The target was a peptidoglycan-binding protein from Akkermansia muciniphila.

Target sequence: MQAPLYNGVPLQEGDESGDIKKLQIYLNGIAKFYPSIRKVQEDGRFDSSMKQAVLSFQKIFSLIPNGLIDEGTFDKICKAYAMVNK

Starting minibinder: NNLSPEERAAVDRRRVIAAVSDYLRKYRAGEANLDAPADAVAFAMFTLAEAAEKVGDDAKRDFIRYLEEQLEEFADDPQMQRLLRHVISNLRN

Structure prediction before any mutation:
Amino acid sequence: MQAPLYNGVPLQEGDESGDIKKLQIYLNGIAKFYPSIRKVQEDGRFDSSMKQAVLSFQKIFSLIPNGLIDEGTFDKICKAYAMVNK
Amino acid sequence: NNLSPEERAAVDRRRVIAAVSDYLRKYRAGEANLDAPADAVAFAMFTLAEAAEKVGDDAKRDFIRYLEEQLEEFADDPQMQRLLRHVISNLRN
């Protein structure tokens, strides 16, 4: 699986893409070790359950909890996945 | 100020272990089924494992020994067992 790419536009509820599907896979891997992060469907659709997972992730990782995947949140998700997927 | 790089690295390793111990103490003091203390411990352990990898093999070995001691302290906690074993395995690979 190729890593997701951040293209400079924050991802949010309502969006759909292959990069969102990759981020859902990443969030589910992270959720295995962080109980407050609920698992999501890996369907590439940024829905309300994905927004809640992003909010929980942001709170744990001391980011602004806005439910958007901006560049900072994107980078932290990728790094956190690298740490739990070793 | 008179510490060699090796002496500073040793001090930093002891500070890392002390920080993890403080998180684990807080985790034990809280209700084990609360999500927030478990999130904090996971965050600390993965962050400190990353730091140990950057320092080198001595730091990894010291952190692995510390984590193995925690397996006995948390023998009745399956979630903590899973986290500890995963981090130990990652540090060994």

All structures and outcomes here were computed rather than measured, with each effect on binding read from a predicted complex.

The first trial was A40M/F43A/R82K, and in its presence predicted binding appeared unaffected. On binder helix 2, M40 reached the target's I60, where alanine had made no steady contact. F43 had leaned against target F61, whereas the much smaller A43 touched Y34 instead. On helix 4, K82 did what the arginine had done, hydrogen bonding to the backbone of target K32 and lying against K32 and F33. The binder's D35 lost touch with target P35. These small gains and losses may have cancelled, and the starting design remained the parent.

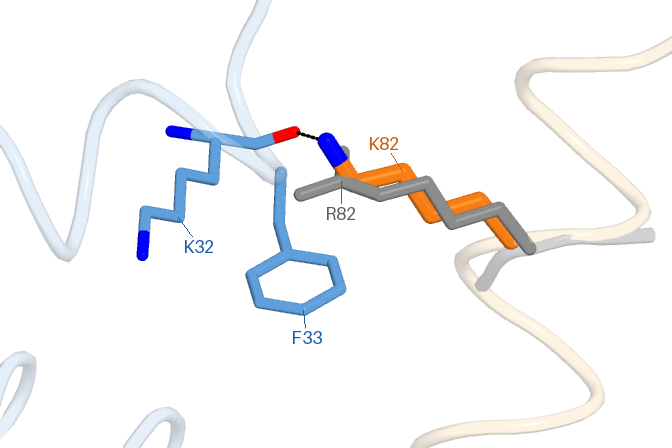
Close-up of R82K beside target K32 and F33, with the old side chain in gray, the new one in orange and the target's residues in blue. Only one of the repeated predictions is pictured each time, with dashes for its possible hydrogen bonds; a bond that most other predictions lack is treated as absent in the text.

In the second trial, the A38V/A42M/H86V variant was predicted to perform far worse than the parent. It could not be placed on the target with any confidence, so only the old contacts offered clues. A38 had sat against target P35 and A42 against Y34. H86, on helix 4, had touched target F33 and V84 and hydrogen bonded to the V84 backbone, a bond that a valine side chain cannot make. Crowding at either alanine or loss of that bond could have been responsible.

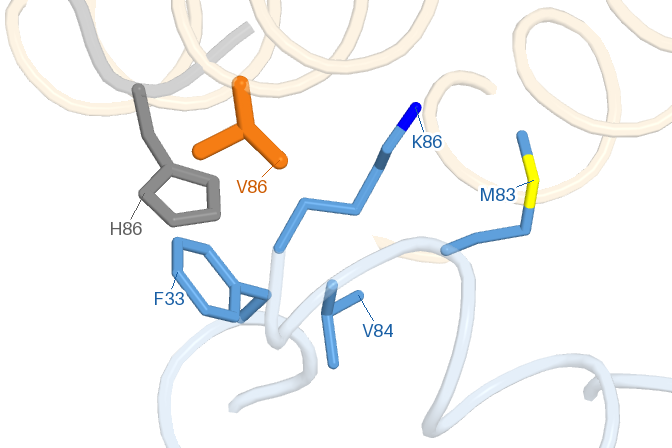
Close-up of H86V with target F33, M83, V84 and K86.

The third trial paired the parent against A42M/E53W, and of the two, the better predicted binder was the parent by a wide margin. Again no reliable complex emerged. E53, farther along helix 2, had formed a salt bridge with target K86, which tryptophan could not replace. A42M was common to this trial and the previous one, raising the suspicion that there was little room beside target Y34, although methionine had not been tried alone.

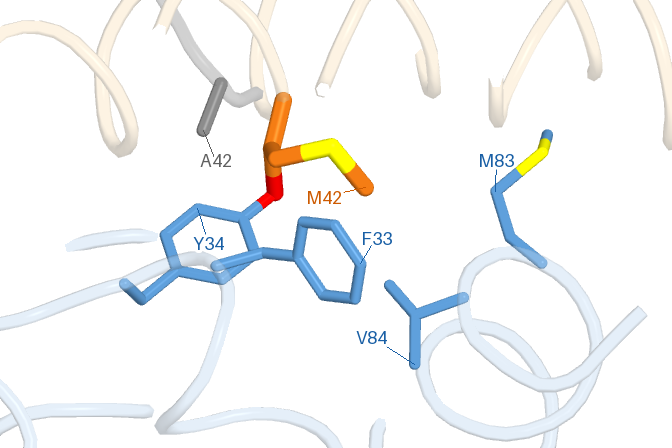
Close-up of A42M with target F33, Y34, M83 and V84.

The fourth trial made the A38F/F43A/R82K mutant, which honestly looked like an improvement in the prediction, and it became the parent. F38 met target P35 as the alanine had, but with an aromatic face, which generally sits well on a proline ring. A43 touched both target Y34 and F61, and K82 kept the bond to the K32 backbone and the contact with F33. Binder E53 settled closer against target K86, while D35 let go of P35. Since the first trial had shared F43A/R82K without a gain, A38F was the likeliest contributor, but A40M had also been present there, so the comparison was not clean.

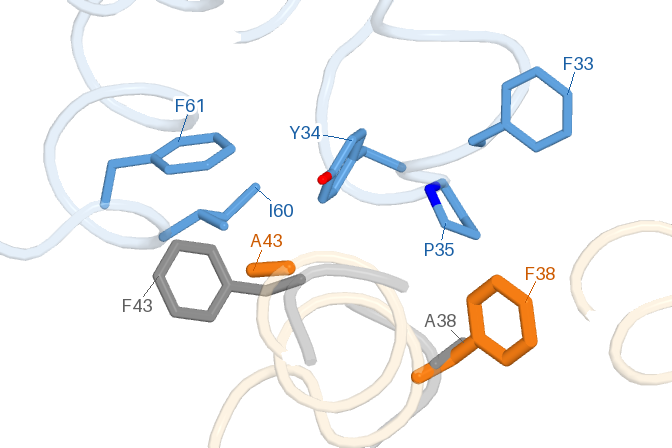
Close-up of F43A and A38F with target F33, Y34, P35, I60 and F61.

Introduced into the binder in the fifth trial, F46Y/E53K gave a predicted affinity that was severely compromised. F46, on helix 2, had nestled among target F33, Y34, M83 and V84. Tyrosine kept most of that company but lost F33, perhaps because its hydroxyl fitted poorly in so greasy a site. K53 replaced the salt bridge to target K86 with a positive charge close to another. The salt bridge from binder E50 to target K79 also disappeared, as did a backbone hydrogen bond between binder N90 and target K86. Either mutation could plausibly have done the harm, and neither was kept.

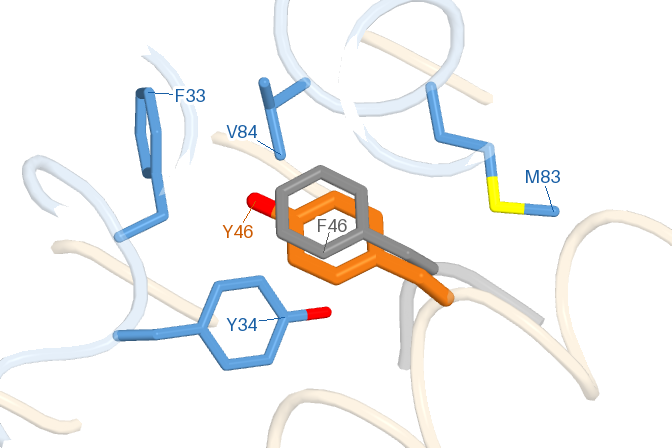
Close-up of F46Y with target F33, Y34, M83 and V84.

With A43V, in the sixth trial, predicted binding held. Valine retained the alanine's contacts with target Y34 and F61 and added I60, while binder E53 lay less snugly against target K86. This hydrophobic patch seemed able to take a slightly larger side chain without rewarding it, and the parent kept A43.

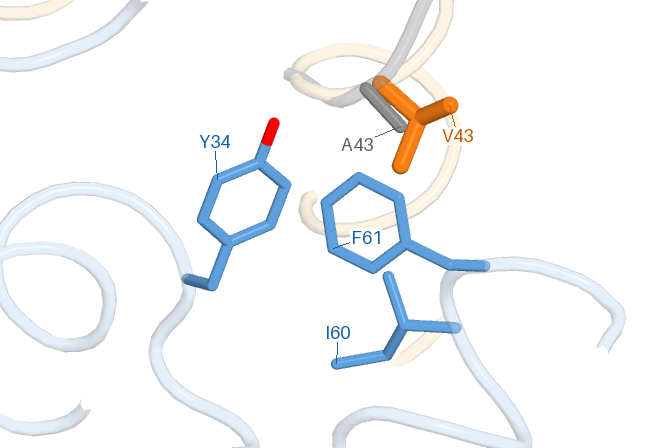
Close-up of A43V with target Y34, I60 and F61.

The seventh trial was D39E, and in its presence modelled binding appeared greatly diminished. D39, on helix 2, had tucked against target Y34, S36 and I60, hydrogen bonding to both the side chain and the backbone of S36. Glutamate still made those bonds, but its neighbours suffered: binder F38 came off target P35, F46 off Y34, and E53 loosened against K86. A new contact from binder L83 to target F33 did not compensate. With the charge unchanged, the likely problem was length, the extra methylene shifting the helix so that the carboxylate could still meet the serine.

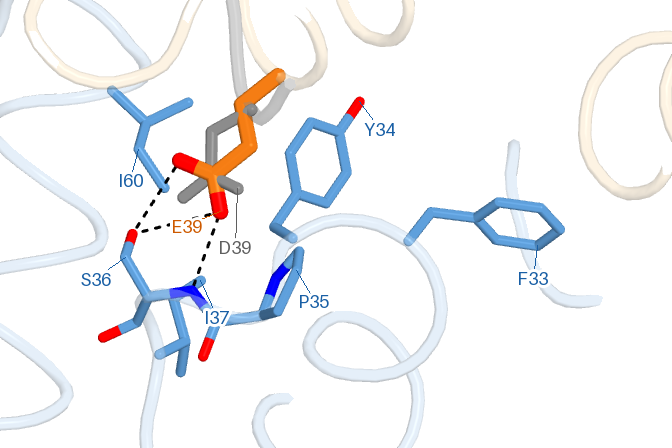
Close-up of D39E with target F33, Y34, P35, S36, I37 and I60.

In the eighth trial, the V11I/N33D variant was predicted to perform better than the parent, and it took over that role. Neither position, 11 in helix 1 or 33 in the loop that follows it, touched the target steadily before or after. The only interface change was the loss of the backbone hydrogen bond between binder N90 and target K86, so the contacts did not explain the gain. An effect on the binder's own fold or overall charge was conceivable.

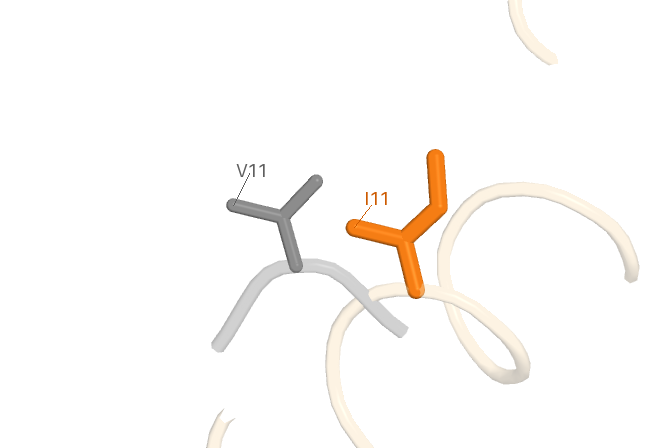
Close-up of V11I, with no target residue near enough to be drawn.

The ninth trial set D39Y/K82W/N90M against the parent, and the better predicted binder was the parent, by far. The variant had no dependable placement on the target. Each mutation removed a polar side chain from a hydrogen-bonding position: D39 had bonded to target S36, K82 to the K32 backbone, and N90, near the end of helix 4, to the M83 backbone. Given the sensitivity to glutamate, a bulky tyrosine at 39 was a natural suspect, though the blame could not be divided.

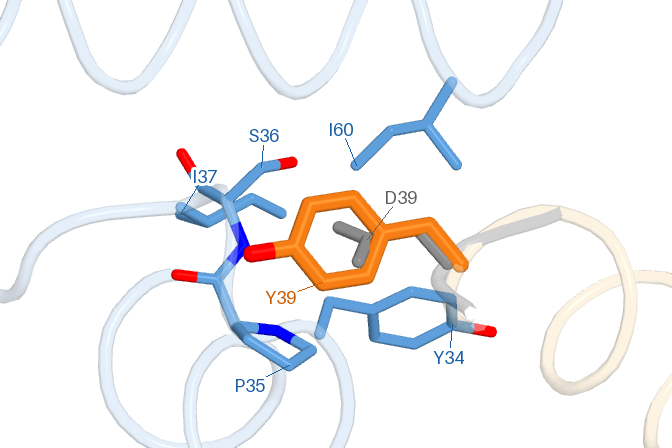
Close-up of D39Y with target Y34, P35, S36, I37 and I60, the variant laid onto the parent's pose.

The tenth trial made the L24R mutant, which looked like a step forward in the prediction and became the parent. Position 24, in helix 1, had no steady contact with the target as either leucine or arginine. Elsewhere, binder D35 regained target P35, while A43 lost Y34 and K82 lost its bond to the K32 backbone. The gain belonged to this single mutation, but the contacts gave no clear reason for it, and it was presumably indirect.

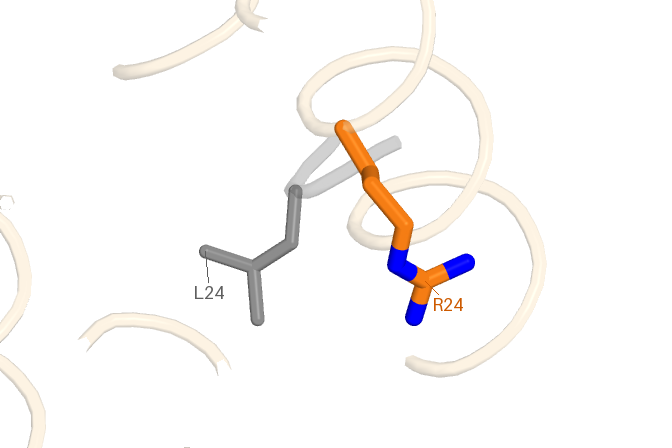
Close-up of L24R, the old binder laid onto the new pose, with no target residue near enough to be drawn.

Introduced in the eleventh trial, K82R gave a computed affinity that was conserved. The lysine had by then touched only target F33. Restoring arginine brought back the contact with K32 and the hydrogen bond to its backbone, while binder H86 drew away from target V84. Either long, basic side chain apparently served here, and K82 stayed.

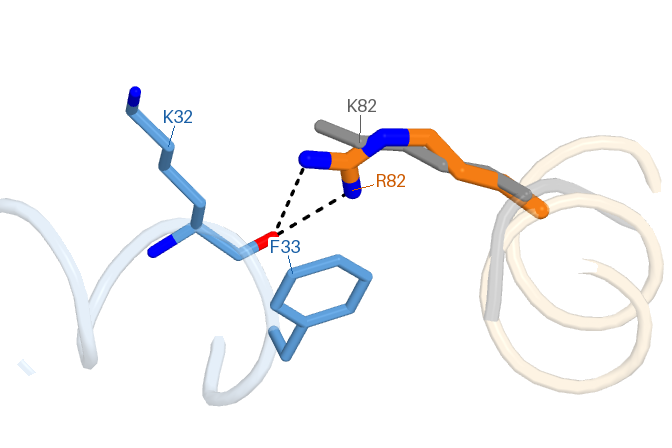
Close-up of K82R with target K32 and F33.

With D39K/A43K, in the twelfth trial, predicted binding worsened sharply. The binder adopted a different pose, in which neither lysine made steady contact with the target. Lysine could not accept the hydrogen bonds that D39 had received from target S36, and at 43 it would have brought a charge up against F61. Both changes probably made the original arrangement less attractive.

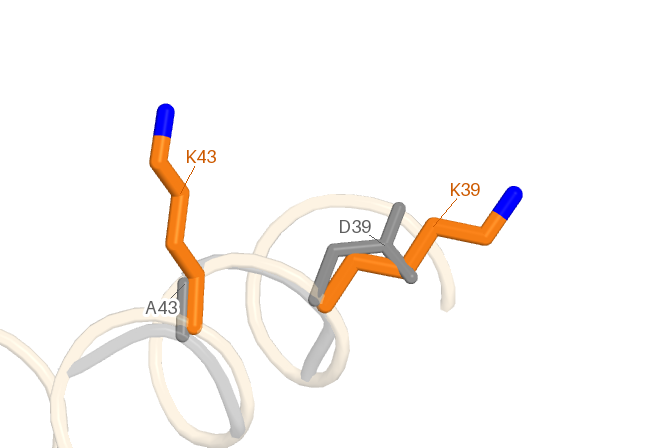
Close-up of D39K and A43K, the old binder laid onto the new pose, with no target residue near enough to be drawn.

The thirteenth trial was Q79E, and in its presence predicted binding appeared unchanged. Binder Q79, on helix 4, had only grazed target P35, and glutamate made no steady contact at all. Binder K82 recovered its bond to the target's K32 backbone, without evident benefit. The position seemed peripheral, and the parent kept its glutamine.

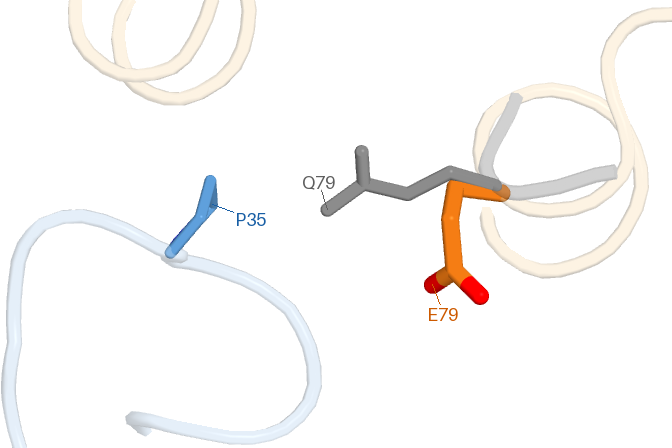
Close-up of Q79E with target P35.

In the fourteenth trial, the E50L/H86L variant was predicted to perform worse than the parent. E50, on helix 2, had rested against target K79 and M83 and formed a salt bridge with K79, whereas leucine merely brushed them. L86 kept the histidine's contacts with target F33 and V84 but not its hydrogen bond to the V84 backbone. Binder F46 moved from target F33 and V84 toward F61, and the salt bridge between binder E53 and target K86 broke. New contacts from binder D39 to target P35, and a backbone hydrogen bond between binder A42 and target Y34, did not make up the difference. The polar groups probably helped hold the helices in register, though their separate contributions remained unknown.

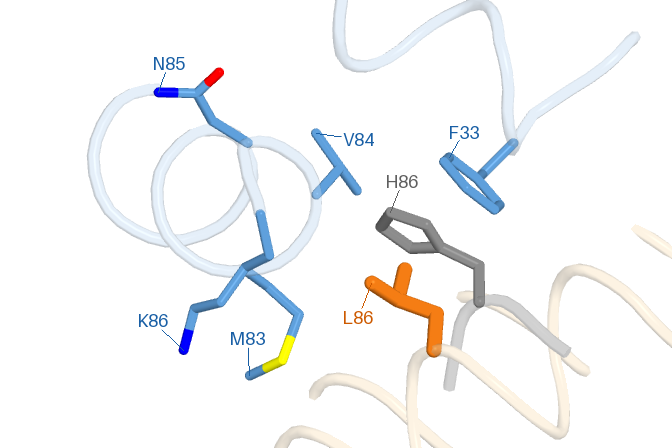
Close-up of H86L with target F33, M83, V84, N85 and K86.

The fifteenth trial compared F46V with the parent, and the parent was much the better predicted binder. Phenylalanine had spanned target F33, M83 and V84. Valine kept M83 but gave up F33 and V84 for F61 and A80. A backbone hydrogen bond appeared between binder A42 and target Y34, and the salt bridge from binder E50 to target K79 was lost. Valine was hydrophobic but presumably too short to fill the site. Taken with the tyrosine variant, which had also lost F33, this pointed to a preference for a large, wholly nonpolar ring.

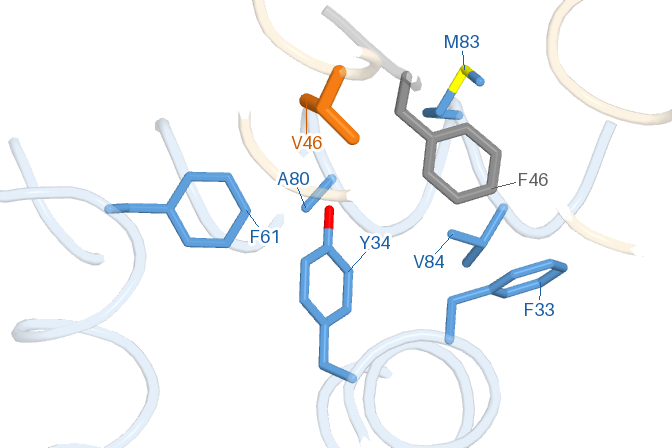
Close-up of F46V with target F33, Y34, F61, A80, M83 and V84.

The sixteenth trial made the A42Y mutant, which honestly looked like a long step backward in the prediction. No trustworthy complex was found. The alanine's methyl group had sat directly against target Y34, and this time no other mutation clouded the result. Along with both A42M variants, it suggested that helix 2 approached the target too closely here to admit a large side chain.

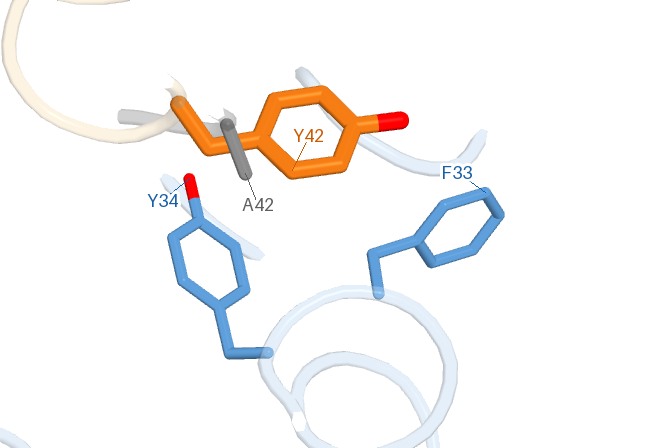
Close-up of A42Y with target F33 and Y34.

Introduced together in the seventeenth trial, A43I/E53R/L83R gave a predicted affinity that was badly compromised. The binder took up another pose, with none of the new side chains steadily touching the target. Previously, A43 had met target F61, E53 had paired with K86, and L83, on helix 4, had rested on F33. Since position 43 had accepted both valine and phenylalanine, the arginines were the likelier culprits, one reversing the charge opposite a lysine and the other replacing a hydrophobic contact.

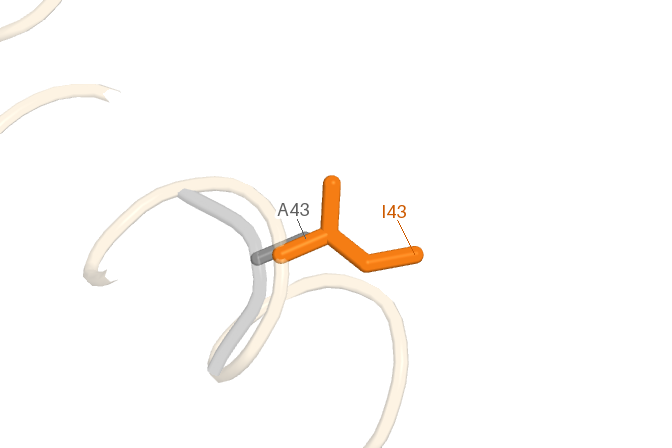
Close-up of A43I, the old binder laid onto the new pose, with no target residue near enough to be drawn.

The best design overall was the parent from the tenth trial, carrying V11I/L24R/N33D/A38F/F43A/R82K. It was predicted to bind far better than the starting design, and its interface was modelled with confidence.

Final sequence: NNLSPEERAAIDRRRVIAAVSDYRRKYRAGEADLDAPFDAVAAAMFTLAEAAEKVGDDAKRDFIRYLEEQLEEFADDPQMQKLLRHVISNLRN

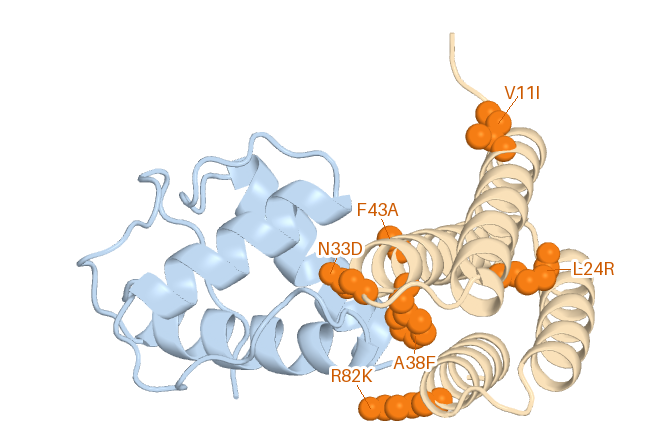
The whole final complex, with the target in pale blue, the binder in pale orange and the side chains that differ from the start as orange spheres.

What the predictions favored against this target was a closely fitted hydrophobic centre with polar anchors around it, carried on binder helices 2 and 4. The clearest preferences, each backed by a single mutation, were for a short aspartate at 39 to hydrogen bond with target S36, a small alanine at 42 against Y34, and phenylalanine at 46 among F33, M83 and V84. Position 43, facing target F61, needed no more than alanine or valine, and an aromatic ring at 38 was probably helpful over P35. Lysine and arginine served equally at 82, beside target K32 and F33.

With less certainty, because they were only changed in combination, the predictions favored glutamates at 50 and 53 opposite target K79 and K86, leucine at 83 on F33, and histidine at 86 and asparagine at 90 to bond with the backbone of target V84 and M83. Away from the interface they favored R24 and the I11/D33 pair, for reasons the contacts did not reveal. The changes they argued against were lengthening 39, adding bulk at 42, shrinking 46, placing positive charge opposite target K86, and trading the polar anchors for hydrophobic side chains.